Engineer: The target is an Fe2OG dioxygenase domain-containing protein: MKEIVHYSDNTIVIKKLLEDIVCDSLIRESEAVGFDDAPITTSSGPVMRQDIRNNTRVIIDRADMADQMWRLCRDYMFDEFKGRIAIGLNERFRFYRYDKGEQFDWHHDGYYERDNGERSQFTLMFYLNDDYIGGTTDFGEFSITPEKGDALLFWHHQIHRGSPVISGTKYVIRTDVMYSNRT

The starting design is a 70-residue minibinder: MKKKEFSEEDLKKFKKLKKKFRKLIKKLEELLAKNPDGDPTEEEIRMLEEIQKSYQQMVELFQEELKKDQ

This is the structural model for those sequences.
Amino acid sequence: MKEIVHYSDNTIVIKKLLEDIVCDSLIRESEAVGFDDAPITTSSGPVMRQDIRNNTRVIIDRADMADQMWRLCRDYMFDEFKGRIAIGLNERFRFYRYDKGEQFDWHHDGYYERDNGERSQFTLMFYLNDDYIGGTTDFGEFSITPEKGDALLFWHHQIHRGSPVISGTKYVIRTDVMYSNRT
Amino acid sequence: MKKKEFSEEDLKKFKKLKKKFRKLIKKLEELLAKNPDGDPTEEEIRMLEEIQKSYQQMVELFQEELKKDQ
């Protein structure tokens, strides 16, 4: 069992979930595809707001990676939550890059729902490096300074931000923990 | 690193802003939890904007205090 740090009832960090070589490979893959500017979500749909969010993103759909990461993380999940049971990860991975001065202001995450009614409830972040300064993941009552290979698990509705990177480049991946109805 | 010393009045103002900020987050999280399946309502969107503005107010207060020492 990896070390778990509990920050709140619904927020944990799993220390060193990914090996360094896996993190490095994922950074290289994301750079090969290429990062772009990312919008925020509004009531009128996605809108570019560089004053709120100026980090960059690439989305990579990889069912094989979802299966692999699920095998690594499944024992740390909240197995039952609000009447649903954890079943796997969202295959749509969001890779984020923060260069110097970049941030993602206070927000909550959206959920992903499949046509069969499976729905995400938790955000799962993988931190791919730690050779930067700043760039904490902040919540209302606490801040998280992750190390390379750490994973952060939290409920989608928790308000959080990626604080500005002061120096270096921060790489993280977001996926979601998928849940289904009890049978 | 040199510590910034705030005046008693500025510390009181900062604590008030921080308390407001944390209350707004808690309230928005409660509203989102009540309706987890839907898109955010207009009220929830306005509250997120208010959280962002409240945080910016704290940032601006801190920056103003740093400049006063120059």

Where does it sit?

Analyst: Two binder helices and their connecting loop lie against a site made mostly of target loops, including W106 to Y111 and H157 to R161. All structures and outcomes here are computed, and none has been measured.

Engineer: Could D to S at position 37, I to V at 51 and Q to N at 52 tighten the binder's hold?

Analyst: No, the predicted hold is far looser. Loop residue D37 originally contacts target Y111 and R119, while I51 and Q52 in helix 2 meet target W106. The mutant has no reliable placement, and no single mutation can be blamed.

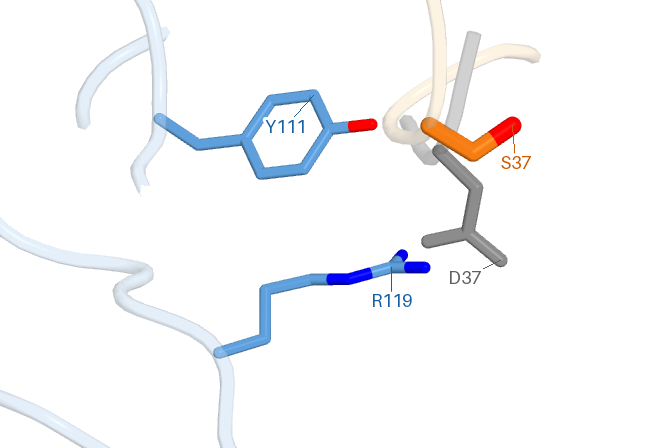
D to S at position 37, with the old side chain gray, the new one orange, and target Y111 and R119 blue. Throughout, dashed lines are the polar contacts of just the one model drawn; the description keeps to bonds found in a majority of the models.

Engineer: Is binding worse or better with F to L at position 21, L to I at 32 and Q to Y at 52?

Analyst: Far worse, by prediction. Binder F21 and Q52 normally engage target W106, and L32 rests against target H108 and H157. With all three reshaped, no dependable fit emerges, and their effects cannot be separated.

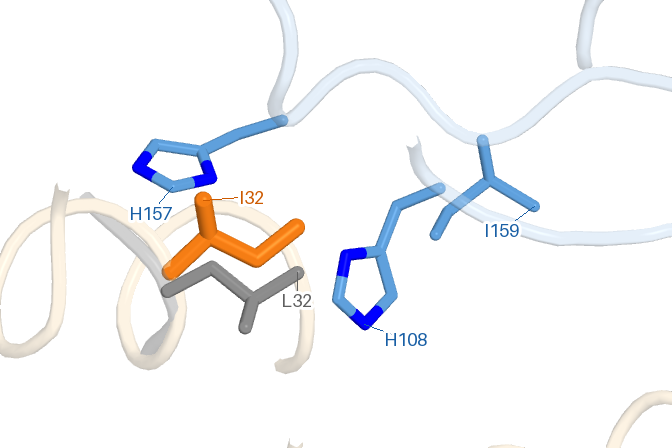
L to I at position 32, overlaid on the earlier pose near target H108, H157 and I159.

Engineer: How does E to R at position 29 compare with the best design so far?

Analyst: Its predicted affinity falls far short. E29 in helix 1 lies against target Q158 and I159 and hydrogen-bonds to the I159 backbone. Arginine, longer and oppositely charged, probably cannot replace that bond, and the binder's placement becomes uncertain.

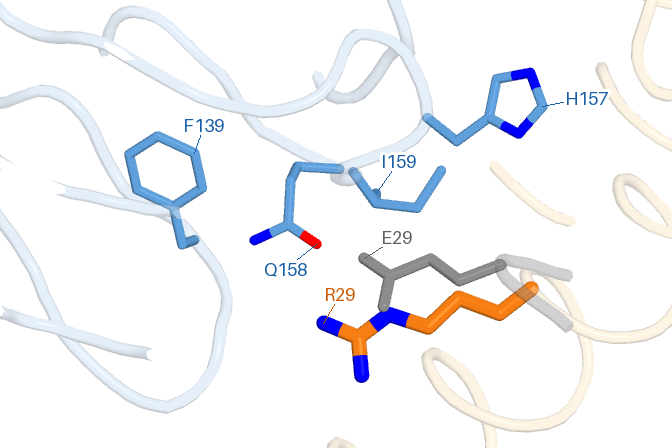
E to R at position 29, near target Q158 and I159.

Engineer: Does L to D at position 48 keep, gain or lose binding?

Analyst: It is expected to lose a great deal. L48 in helix 2 sits against target H107, and the mutant finds no convincing position. Burying a charge in place of leucine is probably costly.

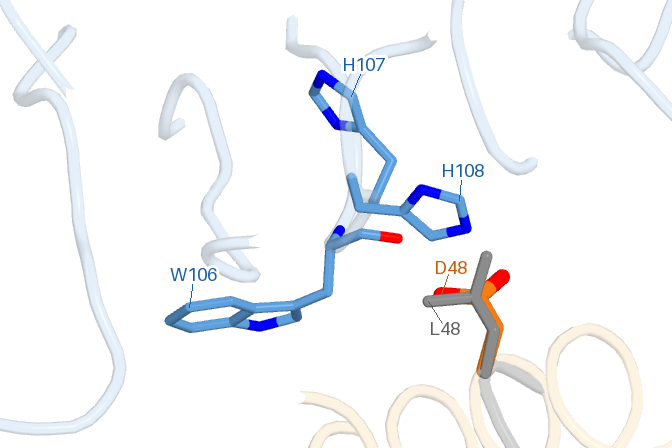
L to D at position 48, overlaid on the earlier pose near target W106, H107 and H108.

Engineer: Could A to I at position 33 tighten the hold?

Analyst: No, the modelled hold stays similar, so alanine stays. Both side chains meet target W155 from helix 1, suggesting room for extra bulk. Elsewhere, binder Q52 gains contact with target D105, while L32 loses its backbone hydrogen bond to target H157.

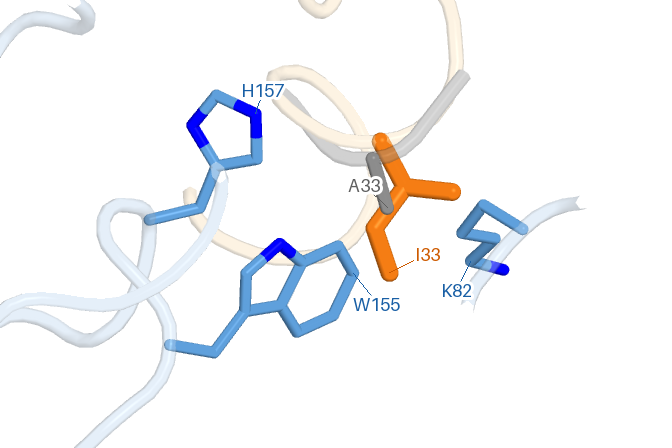
A to I at position 33, near target K82, W155 and H157.

Engineer: Is binding worse or better with D to G at position 37?

Analyst: Worse, the prediction says. Glycine gives up the salt bridge to target R119 and the backbone hydrogen bond to target Y111. New contacts, from binder P40 to target H108 and binder I45 to target T42, apparently do not compensate.

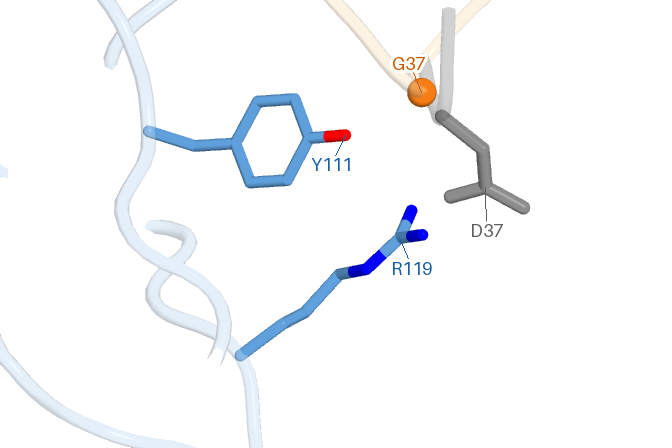
D to G at position 37, near target Y111 and R119.

Engineer: How does E to P at position 29 compare?

Analyst: It falls far short in computed affinity, with no trustworthy pose. Like arginine, proline probably forfeits glutamate's bond to the target I159 backbone, and it may also distort helix 1.

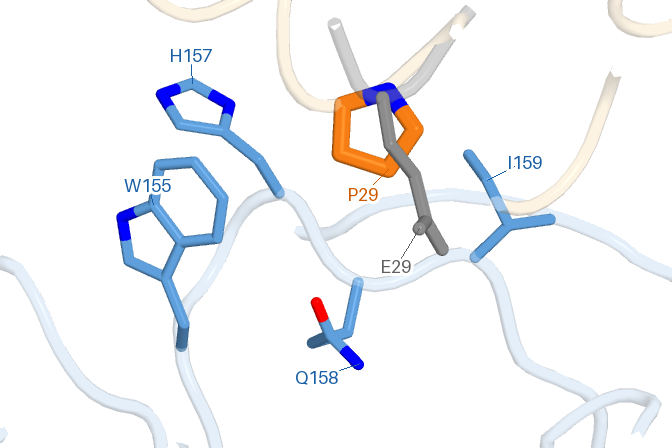
E to P at position 29, near target H157, Q158 and I159.

Engineer: Does L to M at position 48 keep, gain or lose binding?

Analyst: It is predicted to lose binding. Methionine reaches target W106 and I159 as well as H107, and binder D37 gains a salt bridge to target R182. However, binder L32 loses its backbone bond to target H157, so the longer chain may disturb the fit.

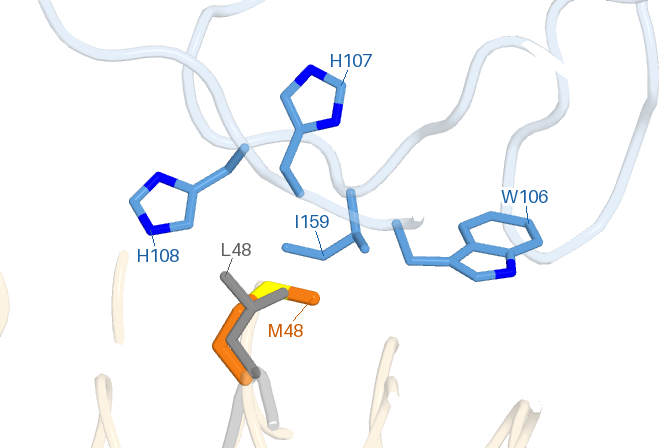
L to M at position 48, near target W106, H107 and I159.

Engineer: Could P to T at position 36 tighten the hold?

Analyst: No, the expected hold is similar. This loop proline only grazes target R119 and H157. Threonine adds a backbone hydrogen bond to R119 without clear benefit, so the starting design stands.

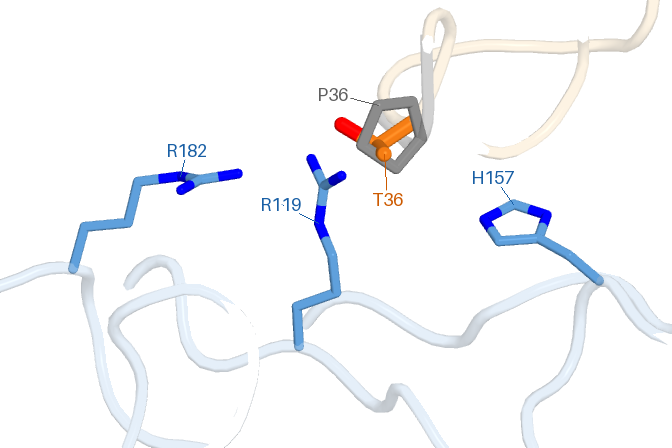
P to T at position 36, near target R119, H157 and R182.

Engineer: Is binding worse or better with L to N at position 28, G to L at 38 and I to Y at 51?

Analyst: Far worse, as modelled. Binder L28 and I51 provide hydrophobic contact with target I159 and W106 respectively, while G38 skims target Y111. The mutant cannot be placed reliably. Added polarity or bulk could be responsible.

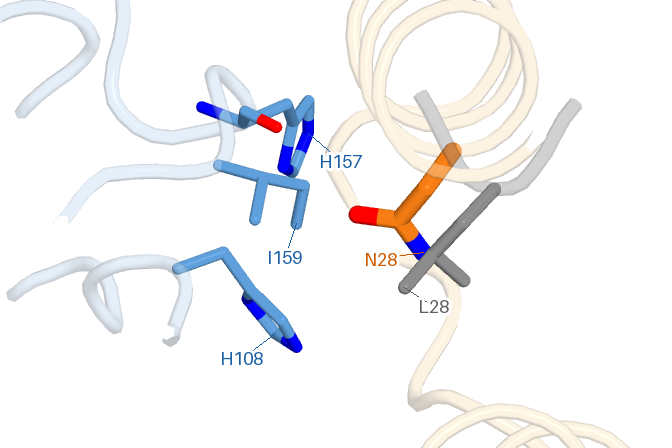
L to N at position 28, overlaid on the earlier pose near target H108, H157 and I159.

Engineer: How does F to K at position 21 compare?

Analyst: It falls far short in predicted affinity. F21 in helix 1 presses against target W106. A flexible, charged lysine is probably a poor substitute for that ring, and no clear docking position remains.

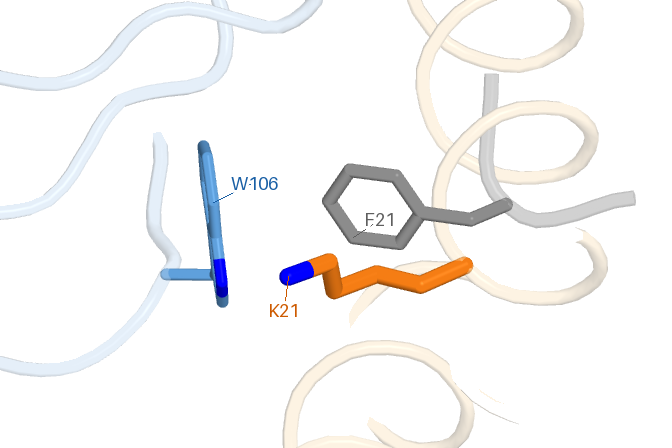
F to K at position 21, near target W106.

Engineer: Does G to N at position 38 keep, gain or lose binding?

Analyst: It is expected to gain binding. Where glycine hardly reaches target Y111, asparagine nestles against G110 and Y111 and hydrogen-bonds to the Y111 backbone. That seems to outweigh binder D37 losing its bonds to target Y111 and R119. N38 is carried forward.

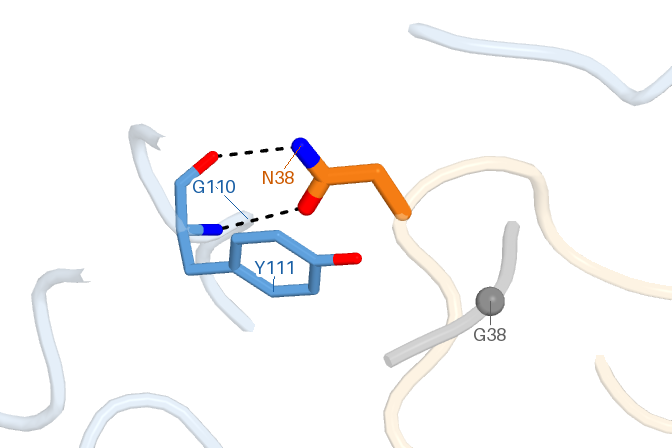
G to N at position 38, with the old binder overlaid on the new pose near target G110 and Y111.

Engineer: Could P to A at position 36 tighten that design's hold?

Analyst: No, the computed hold is far looser, with no settled pose. Proline only brushes target Y111, R119 and H157, and threonine is tolerated in the starting design, so the contacts do not explain this.

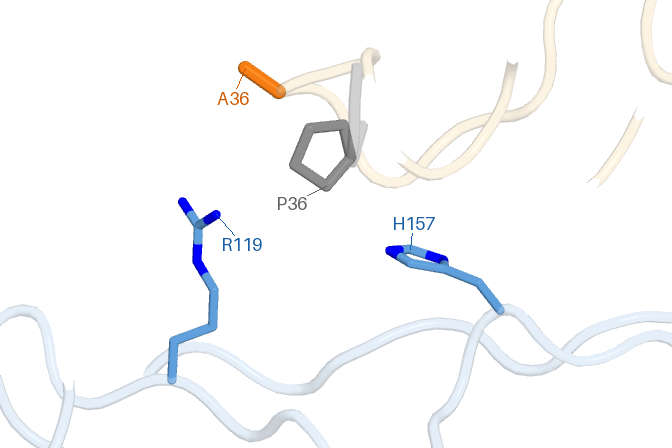
P to A at position 36, overlaid on the earlier pose near target R119 and H157.

Engineer: Is binding worse or better with L to T at position 32, A to R at 33 and P to D at 36?

Analyst: Worse, by prediction. T32 hydrogen-bonds to target H157, R33 still meets target W155, and D36 forms a salt bridge with target R119, while N38 loses contact with target G110. The added polar bonds may not repay the loss of hydrophobic surface.

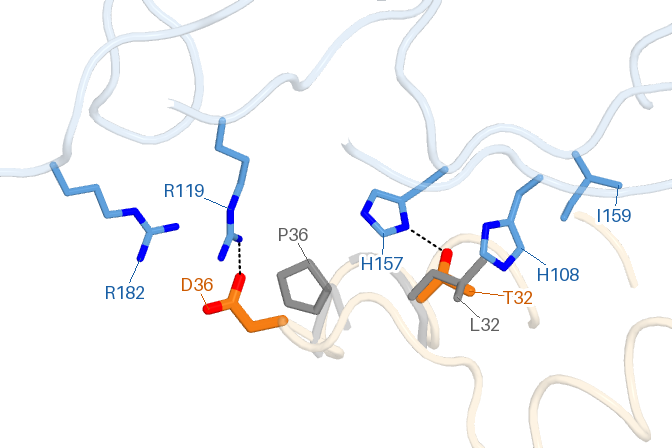
L to T at position 32 and P to D at 36, near target H108, R119 and H157.

Engineer: How does P to D at position 36 alone compare with the best design so far?

Analyst: It outperforms it in predicted affinity and is kept. Aspartate replaces proline's faint contacts with salt bridges to target R119 and R182, plausibly suiting that positive patch. The preceding loss therefore seems to involve position 32, 33 or both.

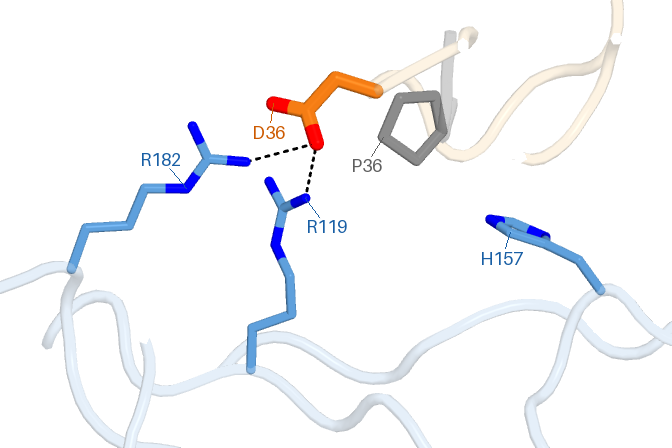
P to D at position 36, near target R119, H157 and R182.

Engineer: Do R to V at position 22, Q to R at 52 and Y to H at 55 together keep, gain or lose binding?

Analyst: They are expected to gain binding, and all are kept. V22 still touches target E141 but drops the hydrogen bond to target G140. R52 retains the bond to the target W106 backbone and lies along target I52, D105 and W106. H55 gives up target R161 and adds a hydrogen bond to W106. Closer engagement of that tryptophan may help, though no mutation earns the credit alone.

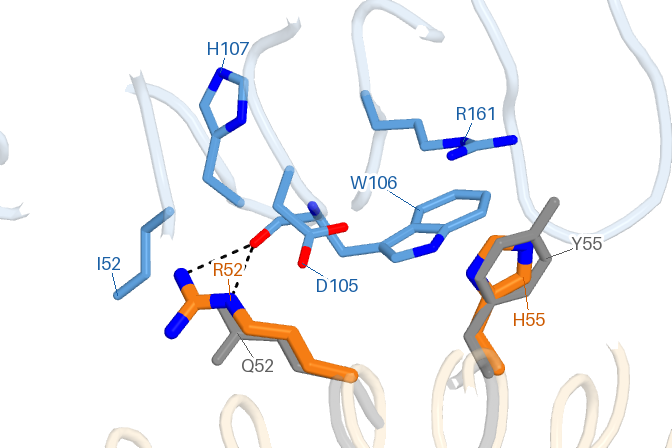
Q to R at position 52 and Y to H at 55, near target I52, D105, W106 and R161.

Engineer: Could K to E at position 53 tighten the hold?

Analyst: No, the predicted hold stays similar. Neither residue at this helix 2 position makes lasting contact with the target, which probably explains why reversing the charge matters little. Lysine stays.

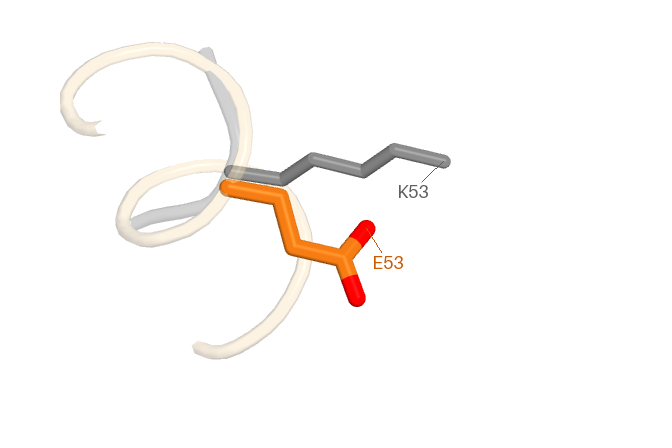
K to E at position 53, with no target residue close enough to show.

Engineer: Is binding worse or better with E to P at position 5?

Analyst: Neither, as modelled. This loop near the binder's N terminus has no consistent target contact with either residue, and glutamate stays.

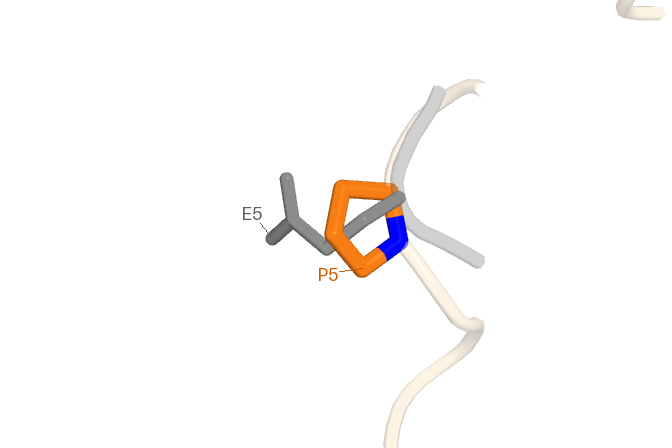
E to P at position 5, with no target residue close enough to show.

Engineer: Which design is best overall?

Analyst: The one carrying V22, D36, N38, R52 and H55. Its interface is confidently modelled, and it is predicted to bind far better than the start: MKKKEFSEEDLKKFKKLKKKFVKLIKKLEELLAKNDDNDPTEEEIRMLEEIRKSHQQMVELFQEELKKDQ

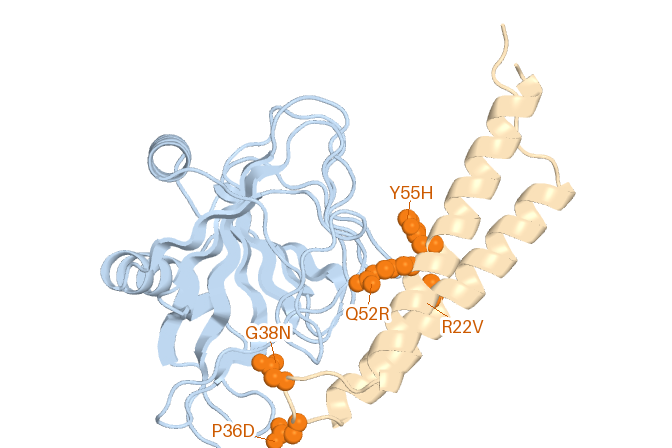
The final complex, with the target pale blue, the binder pale orange and the changed side chains as orange spheres.

Engineer: What does this target want from a binder?

Analyst: The predictions favor surrounding target W106 and I159 with hydrophobic side chains: aromatic F21, plus I25, L28, L48 and I51, though only positions 21 and 48 are probed singly. They also favor glutamate at 29 to bond with the target backbone, and V22, R52 and H55 as a set. In the binder loop, they favor aspartate at 36 facing target R119 and R182, and asparagine at 38 for the target Y111 backbone.

They argue against lysine at 21, arginine or proline at 29, alanine at 36, and aspartate or methionine at 48, as well as glycine at 37 in the starting loop. Extra contacts alone do not guarantee better predicted binding.